Client: The target is a TNase-like domain-containing protein from Phyllobacteriaceae.

Target sequence: MAIPFPTPIPAWRPRFIAAAVTVVAMIFPHSRSLAADVFPGPVMAHVLKVIDGDTFTAQALIWPGQMLTVNVRLRGVDAPELRACCEQEREAAMRATHALEHLIQSDAPVAISNIASDKYYGRVVADVTTGAGDRVAQRLLDADLVKPYAGGGRAGWC

Starting nanobody: QVQLQESGGGLVQAGGSLRLSCAASGNISSFAAVGWYRQAPGKERELVAGIAWNGITKYADSVKGRFTISRDNAKNTVYLQMNSLKPEDTAVYYCAVFRYGRENPFELTEYWGQGTQVTVSS

In silico complex, binder last:
């Protein structure tokens, strides 16, 4: 029970305050420690929109009464591109996108963890788990909707 | 159970500087956010400066450019460097940390220090 004094939290209902948040690019000190560059979480987040088969937009509580909007890329996977030149890849992209939507786009929040900065402004890379305990990247891999990805060149979809 | 101890307050002349420290008994790298609040007599408590788990900082408009928040995770300590102090900065300054709840992660558990007085004379 909080001690009765003025608190900054009379509006603890989530307000969807879009804050332009600059993701600080952390300079890696020669791989001596990974703890400074990764937040273990879990951080609970409301899914706003699925972008493609490995990326979505979500909101997470950052301060009392303040939500952070962030793009989240699923760690360890690569999805087909929605705007690919070949029809086979575009079709695969639609299937992956719809599957991700079915897994995470609901009233229930997802848990994001081991959250790291990404090279793209406003995006983080994370592990994502549903309320039912499903590991989202693994579910997409098991369904052959995405391919394993550790960086570097993309595997072909065509 | 997180305990917070502020230090570094005191009396300073306008234009001067102070550095506040907040030592935490817990691991501050695991908190959603850490920050400094202040309350002047007869006024409501206000956020002065905060730093979130992703490193984003936030400052009250009245202190931007004069105050700098930082943290040292190895020492479990949060700092507030206050430069170009004005009489309007006179207040009790509180350290606060916020942790995601275990049972309801859309609630933050708040931990507050006892406060340290900062008095800026004209």
């Amino acid at each position: 029970m909080a001690i009765p004094f003025p608190t900054p939290i009379p509006a603890w209902r989530p307000r969807f305050i879009a804050a332009a948040v600059t993701v600080v690019a952390m300079i890696f000190p020669h791989s001596r420690s990974l703890a400074a560059d990764v937040f273990p979480g879990p951080v609970m987040a409301h899914v706003l929109k699925v972008i493609d088969g490995d990326t979505f937009t979500a909101q997470a509580l950052i301060w009392p009464g303040q939500m952070l909007t962030v793009n989240v890329r699923l760690r360890g996977v690569d999805a087909p591109e929605l705007r690919a030149c070949c029809e086979q890849e575009r079709e695969a992209a639609m299937r992956a996108t719809h599957a991700l939507e079915h897994l995470i786009q609901s009233d229930a929040p997802v848990a994001i963890s081991n959250i790291a900065s990404d090279k793209y402004y406003g995006r983080v890379v994370a592990d994502v788990t549903t309320g039912a305990g499903d590991r989202v990247a693994q579910r997409l891999l098991d369904a052959d909707l995405v391919k394993p990805y550790a960086g570097g060149g993309r595997a072909g979809w065509c | 159970q997180v305990q917070l101890q502020e230090s570094g307050g005191g009396l300073v002349q306008a234009g001067g500087s102070l550095r506040l420290s907040c030592a935490a008994s817990g691991n501050i790298s695991s908190f959603a956010a850490v920050g400094w609040y202040r309350q002047a007599p007869g006024k409501e408590r206000e956020l002065v400066a905060g730093i979130a788990w992703n490193g984003i900082t936030k400052y009250a408009d009245s202190v931007k450019g004069r105050f700098t928040i930082s943290r040292d995770n190895a020492k479990n300590t949060v700092y507030l460097q206050m430069n170009s102090l004005k009489p309007e900065d006179t207040a009790v300054y509180y350290c606060a940390v916020f942790r995601y709840g275990r049972e309801n992660p859309f609630e933050l558990t708040e931990y507050w220090g006892q406060g340290t007085q900062v008095t800026v004379s004209s």

Consultant: All structures and binding outcomes here are computed, not measured.

Client: Numbering each chain sequentially, binder A33 rests on target W63, and binder L108 on target L61, W63 and P64. Does A33T/L108A cost us any binding?

Consultant: Yes, predicted binding drops, and no reliable pose emerges. Shortening the leucine probably removes hydrophobic cover, though threonine may also crowd target W63.

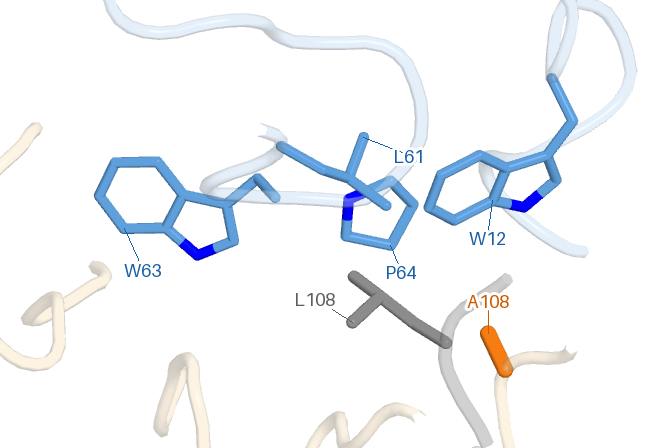
L108A overlaid on the parent's pose near target L61, W63 and P64, with old side chains gray, new ones orange and target residues blue. Throughout, dashed lines are the polar contacts of just the one model drawn; a bond that most other predictions lack is treated as absent in the text.

Client: Does W53T/I56Y/Y100L/L108T impair binding?

Consultant: Binder W53 lies against target F39, V43 and I115, while binder I56 grazes target W63. Binder Y100 meets target F39, V43 and L61, hydrogen-bonding to L61's backbone, and binder L108 sits as before. The variant is predicted to bind worse, with no dependable pose. Losing two aromatic rings from a greasy surface is a plausible cause.

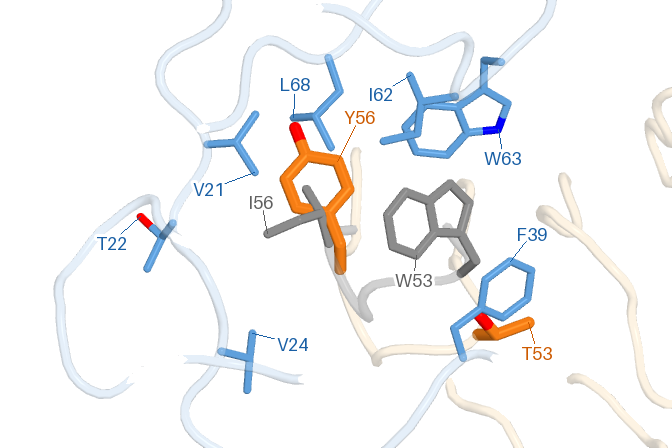
W53T/I56Y on the parent's pose, near target F39, I62, W63 and L68.

Client: Does S30N/K58E/F98Y/Y100R enhance binding?

Consultant: Besides Y100, this alters binder S30, which brushes target F39, and binder K58 and F98, which both contact target W63, with F98 also reaching target P64. Predicted binding falls and the pose is uncertain. Arginine may suit the tyrosine's nonpolar surroundings poorly, but no swap is isolated.

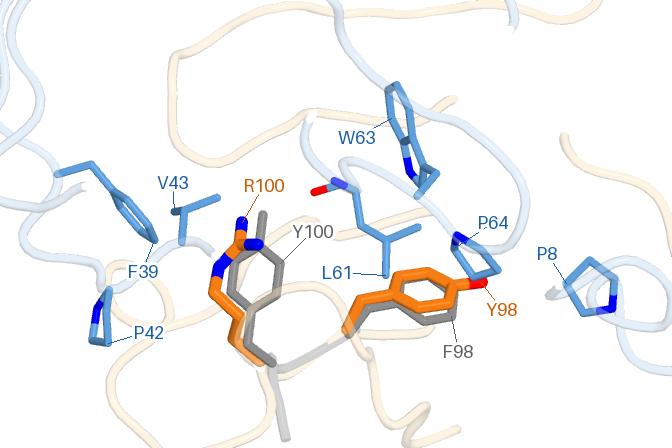
Y100R/F98Y on the parent's pose, near target V43, L61, W63 and P64.

Client: Binder S29 and F31 only skim target F39. Is there a cost to S29N/F31M/F98T/Y100R, which also replaces those rings at 98 and 100?

Consultant: Yes, a large predicted loss, without a trustworthy pose. Y100R recurs, and position 98 now loses its ring entirely, which may deepen the damage.

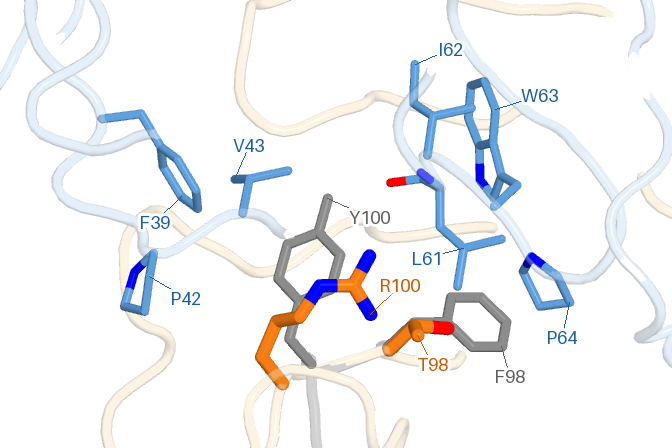
Y100R/F98T on the parent's pose, near target L61, W63 and P64.

Client: Binder I51 grazes target W63, and binder A52 nestles against target I62 and W63. Does I51M/A52W impair binding?

Consultant: Yes, severely in the prediction, and no clear pose remains. Tryptophan probably cannot fit where a methyl group already meets the target.

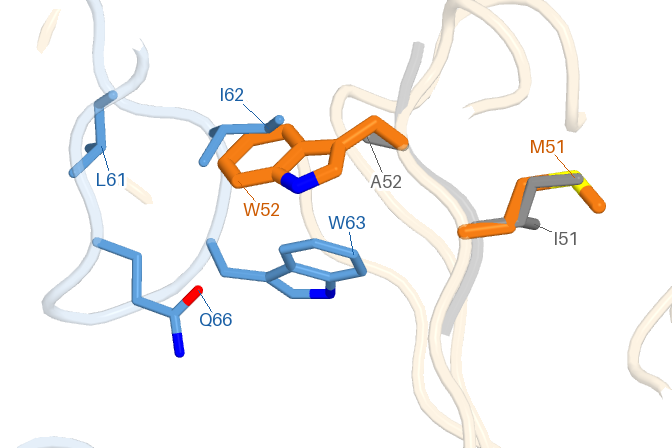
A52W/I51M on the parent's pose, near target I62 and W63.

Client: Binder P105 contacts target M44, and binder W53 covers the patch around target F39. Does W53D/P105L enhance binding?

Consultant: No, modelled binding is far weaker and the placement unresolved. Burying aspartate among hydrophobic residues is likely costly, and losing proline may loosen CDR3.

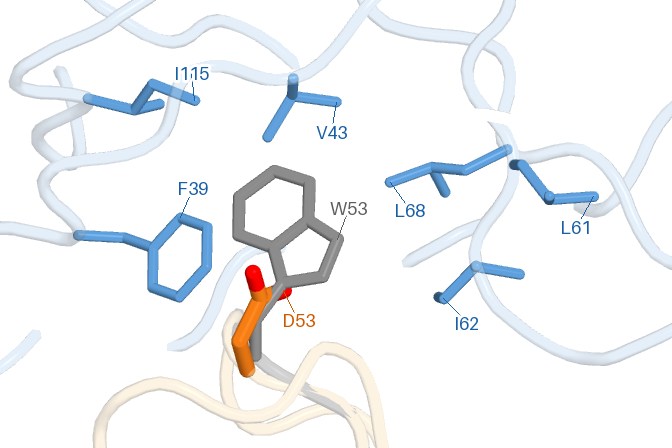
W53D on the parent's pose, near target F39, V43 and I115.

Client: Binder G55 has no lasting contact, and I51 has only its light touch on target W63. Does I51L/G55Y cost anything?

Consultant: No, predicted binding holds about level, so the parent stays. The pose shifts, leucine still grazes target W63, and tyrosine leans on and hydrogen-bonds to target D37. That extra contact brings no evident net gain.

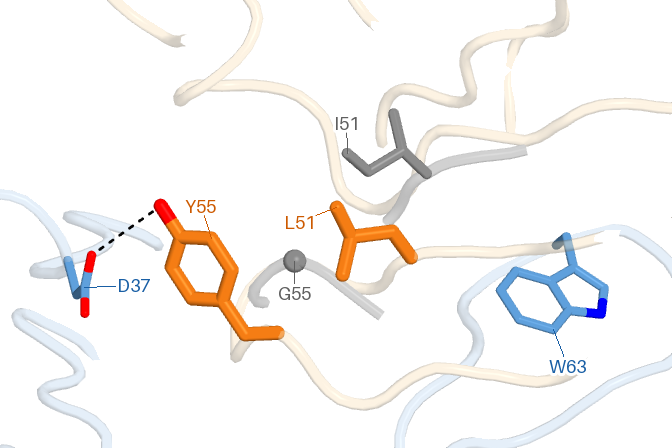
G55Y/I51L with target D37 and W63.

Client: Does S30R/W53F impair binding? Binder S30 brushes target F39, and binder W53 meets target F39, V43 and I115.

Consultant: No, it improves predicted binding and becomes the parent. In a shifted pose, phenylalanine keeps those three partners and adds target I62, while arginine only skims target F39 and P40. Binder A33 also takes over from A52 in touching target I62. The smaller ring may seat better, although the swaps are not separated.

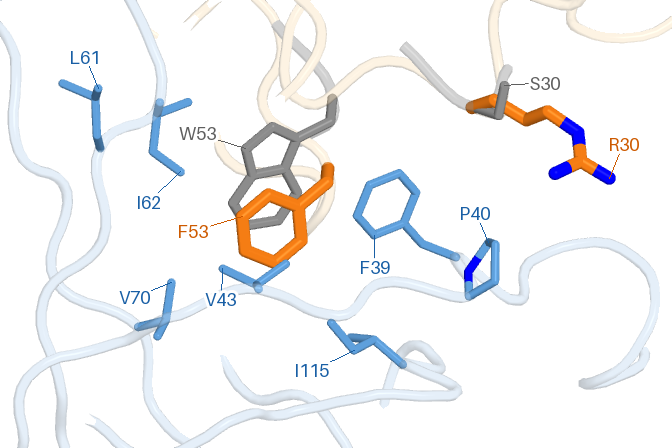
W53F/S30R with target F39, P40, V43, I62 and I115.

Client: Does A32N/V34A/I56S/T109R enhance binding?

Consultant: In this parent, binder A32 grazes target F39 and I62, and binder V34 grazes target W63. Binder I56 contacts target L68, Y121 and G122, while binder T109 has no steady partner. Predicted binding improves greatly, making this the new parent.

Binder N32 now presses on target F39 and I62 and hydrogen-bonds to target P42's backbone. The backbone of binder A34 bonds to target W63. Serine keeps only target L68, and arginine finds no partner. As the pose moves, binder Y37 bonds to target P64's backbone and binder L47 and K58 reach target Q66, though CDR3 sheds some contacts. The new hydrogen bonds plausibly anchor the hydrophobic interface, but the four swaps share the credit.

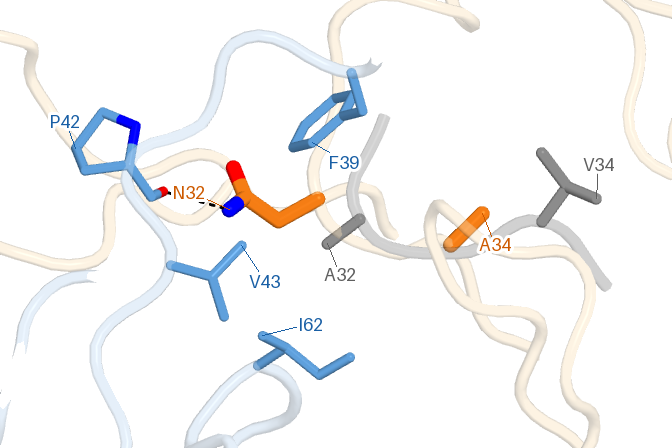
A32N/V34A with target F39, P42, V43 and I62.

Client: Binder A34 and A52 engage target W63, binder S56 touches target L68, and binder L108 now touches target I62. Does A34S/A52S/S56I/L108F cost us binding?

Consultant: Yes, the predicted loss is large. All four positions keep their partners, and phenylalanine adds target P64. However, the pose shifts. Binder P105 and F106 gain contacts, while binder F53, K58 and Y100 lose target I62, Q66 and L61 packing, respectively. The added bulk may displace more valuable contacts.

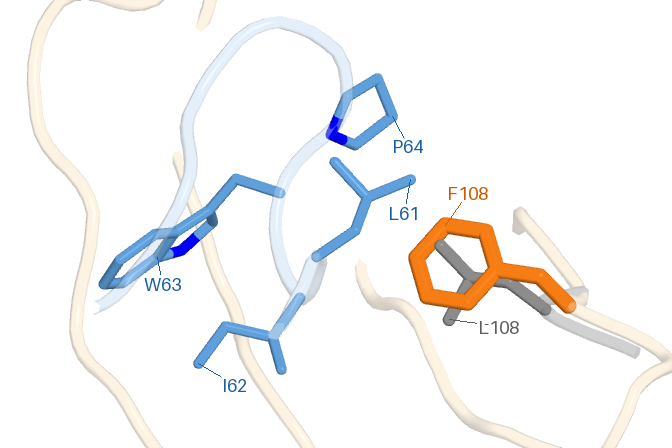
L108F with target L61, I62, W63 and P64.

Client: Binder R30 skims target F39, and binder F106 lies on target P42, M44 and A111. Does R30W/F106T impair binding?

Consultant: Yes, heavily in the prediction. The pose moves, tryptophan still only skims target F39, and threonine makes no stable contact. Losing the ring's hydrophobic packing is the likelier cause.

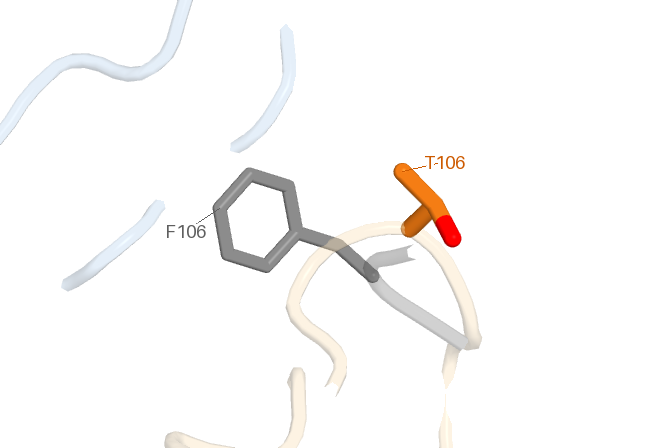
F106T with the parent laid onto the new pose and no target residue close enough to draw.

Client: Binder G50 lightly touches target W63. Does G50L/F106Y, which also alters that ring on target M44, enhance binding?

Consultant: No, predicted binding falls sharply, with no convincing pose. Leucine may collide with target W63, or the added hydroxyl may be unwelcome at 106. This pair cannot tell us which.

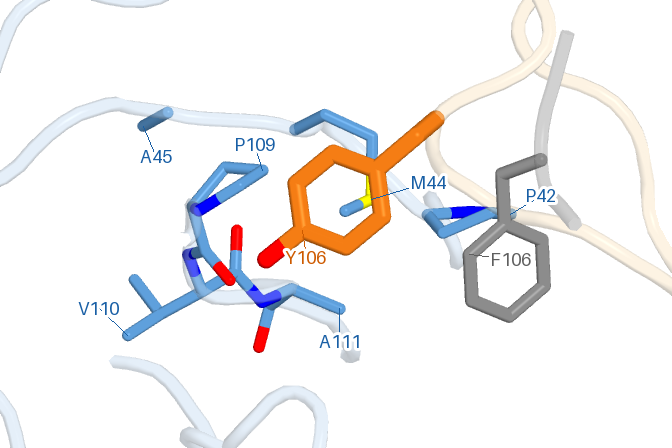
F106Y on the parent's pose, near target P42, M44 and A111.

Client: Binder F31 and G101 just brush target F39 and P42, respectively. Is there a cost to F31Y/G101D?

Consultant: Yes, computed binding declines. Tyrosine keeps the light touch, and aspartate has no steady partner. Despite new contacts elsewhere, binder F106 loses target P42 and A111, and binder S56 loses target L68. Replacing a flexible glycine may reshape CDR3.

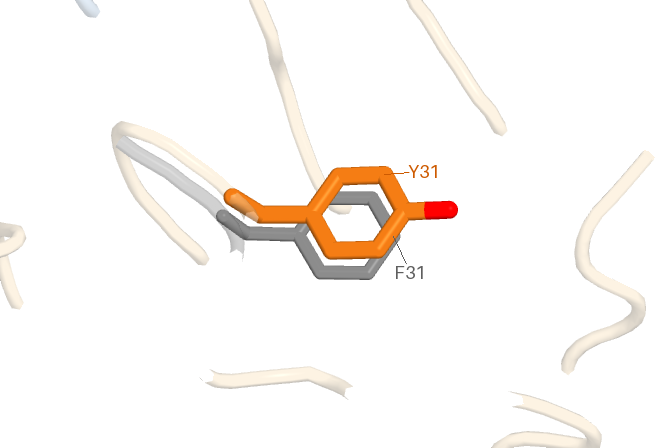
F31Y, with no target residue close enough to draw.

Client: Binder Y100 now spans target P42, V43, M44 and L61, retaining its hydrogen bond, and binder E110 rests on target P64. Does Y100I/E110I impair binding?

Consultant: Yes, the model predicts much weaker binding and no settled pose. Isoleucine lacks tyrosine's reach and hydroxyl, so hydrophobicity alone may not suffice at 100.

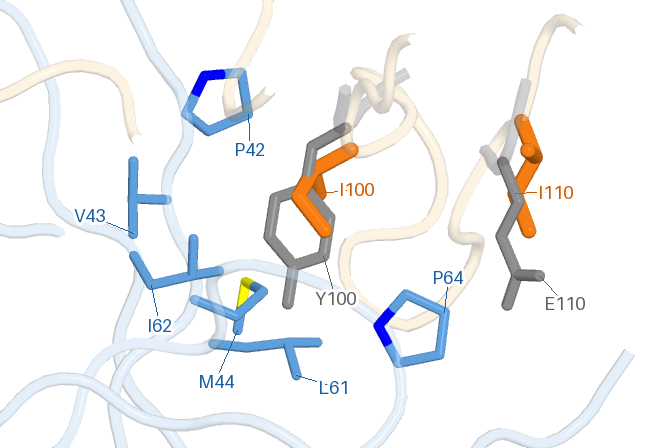
Y100I/E110I with target P42, V43, M44, L61 and P64.

Client: Binder F53 covers target F39, V43, I62 and I115, and binder F98 covers target W63 and P64. Does F53S/F98I enhance binding?

Consultant: No, expected binding is far lower, and the pose is undetermined. Two flat rings disappear together, probably leaving both patches poorly covered.

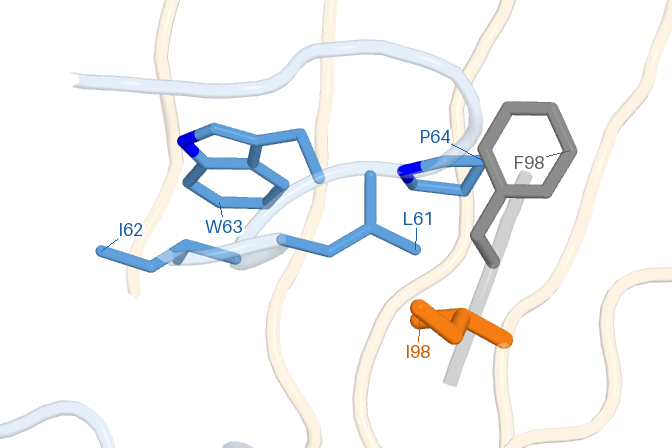
F98I with target L61, I62, W63 and P64.

Client: Does A34P/N54I/Y100N/L108A cost us anything?

Consultant: Binder A34 and Y100 hydrogen-bond to target W63 and L61, binder L108 touches target I62, and binder N54 grazes target L68, V70 and V124. The predicted loss is large, with no credible pose. Proline has no backbone NH to donate, and the smaller residues at 100 and 108 probably give up packing.

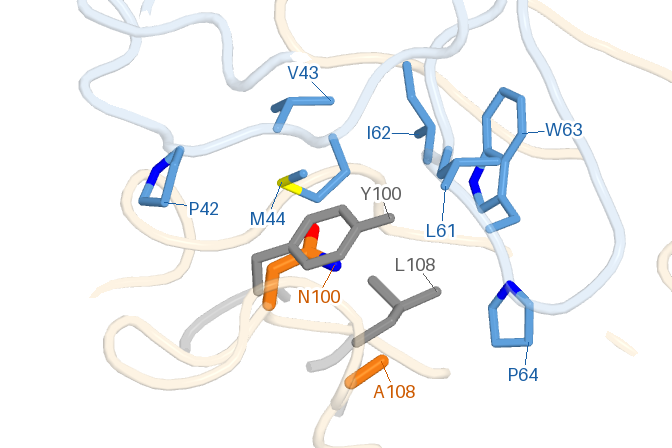
Y100N/L108A with target V43, M44, L61 and I62.

Client: Which design is best overall?

Consultant: The one carrying S30R/A32N/V34A/W53F/I56S/T109R. It is predicted to bind far better than the start, with moderate confidence in its interface.

Final sequence: QVQLQESGGGLVQAGGSLRLSCAASGNISRFNAAGWYRQAPGKERELVAGIAFNGSTKYADSVKGRFTISRDNAKNTVYLQMNSLKPEDTAVYYCAVFRYGRENPFELREYWGQGTQVTVSS

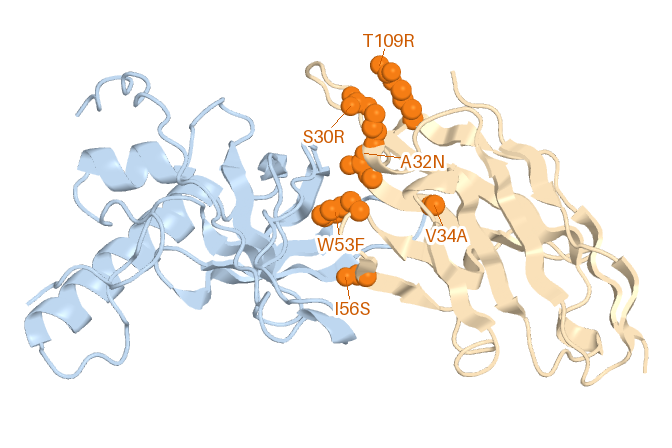
The final complex, with the target pale blue, the binder pale orange and side chains differing from the start as orange spheres.

Client: What does this target want from a binder?

Consultant: The predictions favor aromatic cover for its hydrophobic surface. Binder F53 covers target F39, V43, I62 and I115, binder F98 covers target W63 and P64, and binder F106 covers target P42, M44 and A111. Binder Y100 combines packing with a hydrogen bond to target L61's backbone.

They also favor small residues at binder 33, 34, 50 and 52 around target W63, leucine at 108, and hydrogen bonds to the target backbone from binder N32, Y37 and K58. Avoid trading the rings for charged, small polar or aliphatic side chains, crowding target W63, or replacing binder G101. Since every variant combines swaps, each single-position preference remains an inference.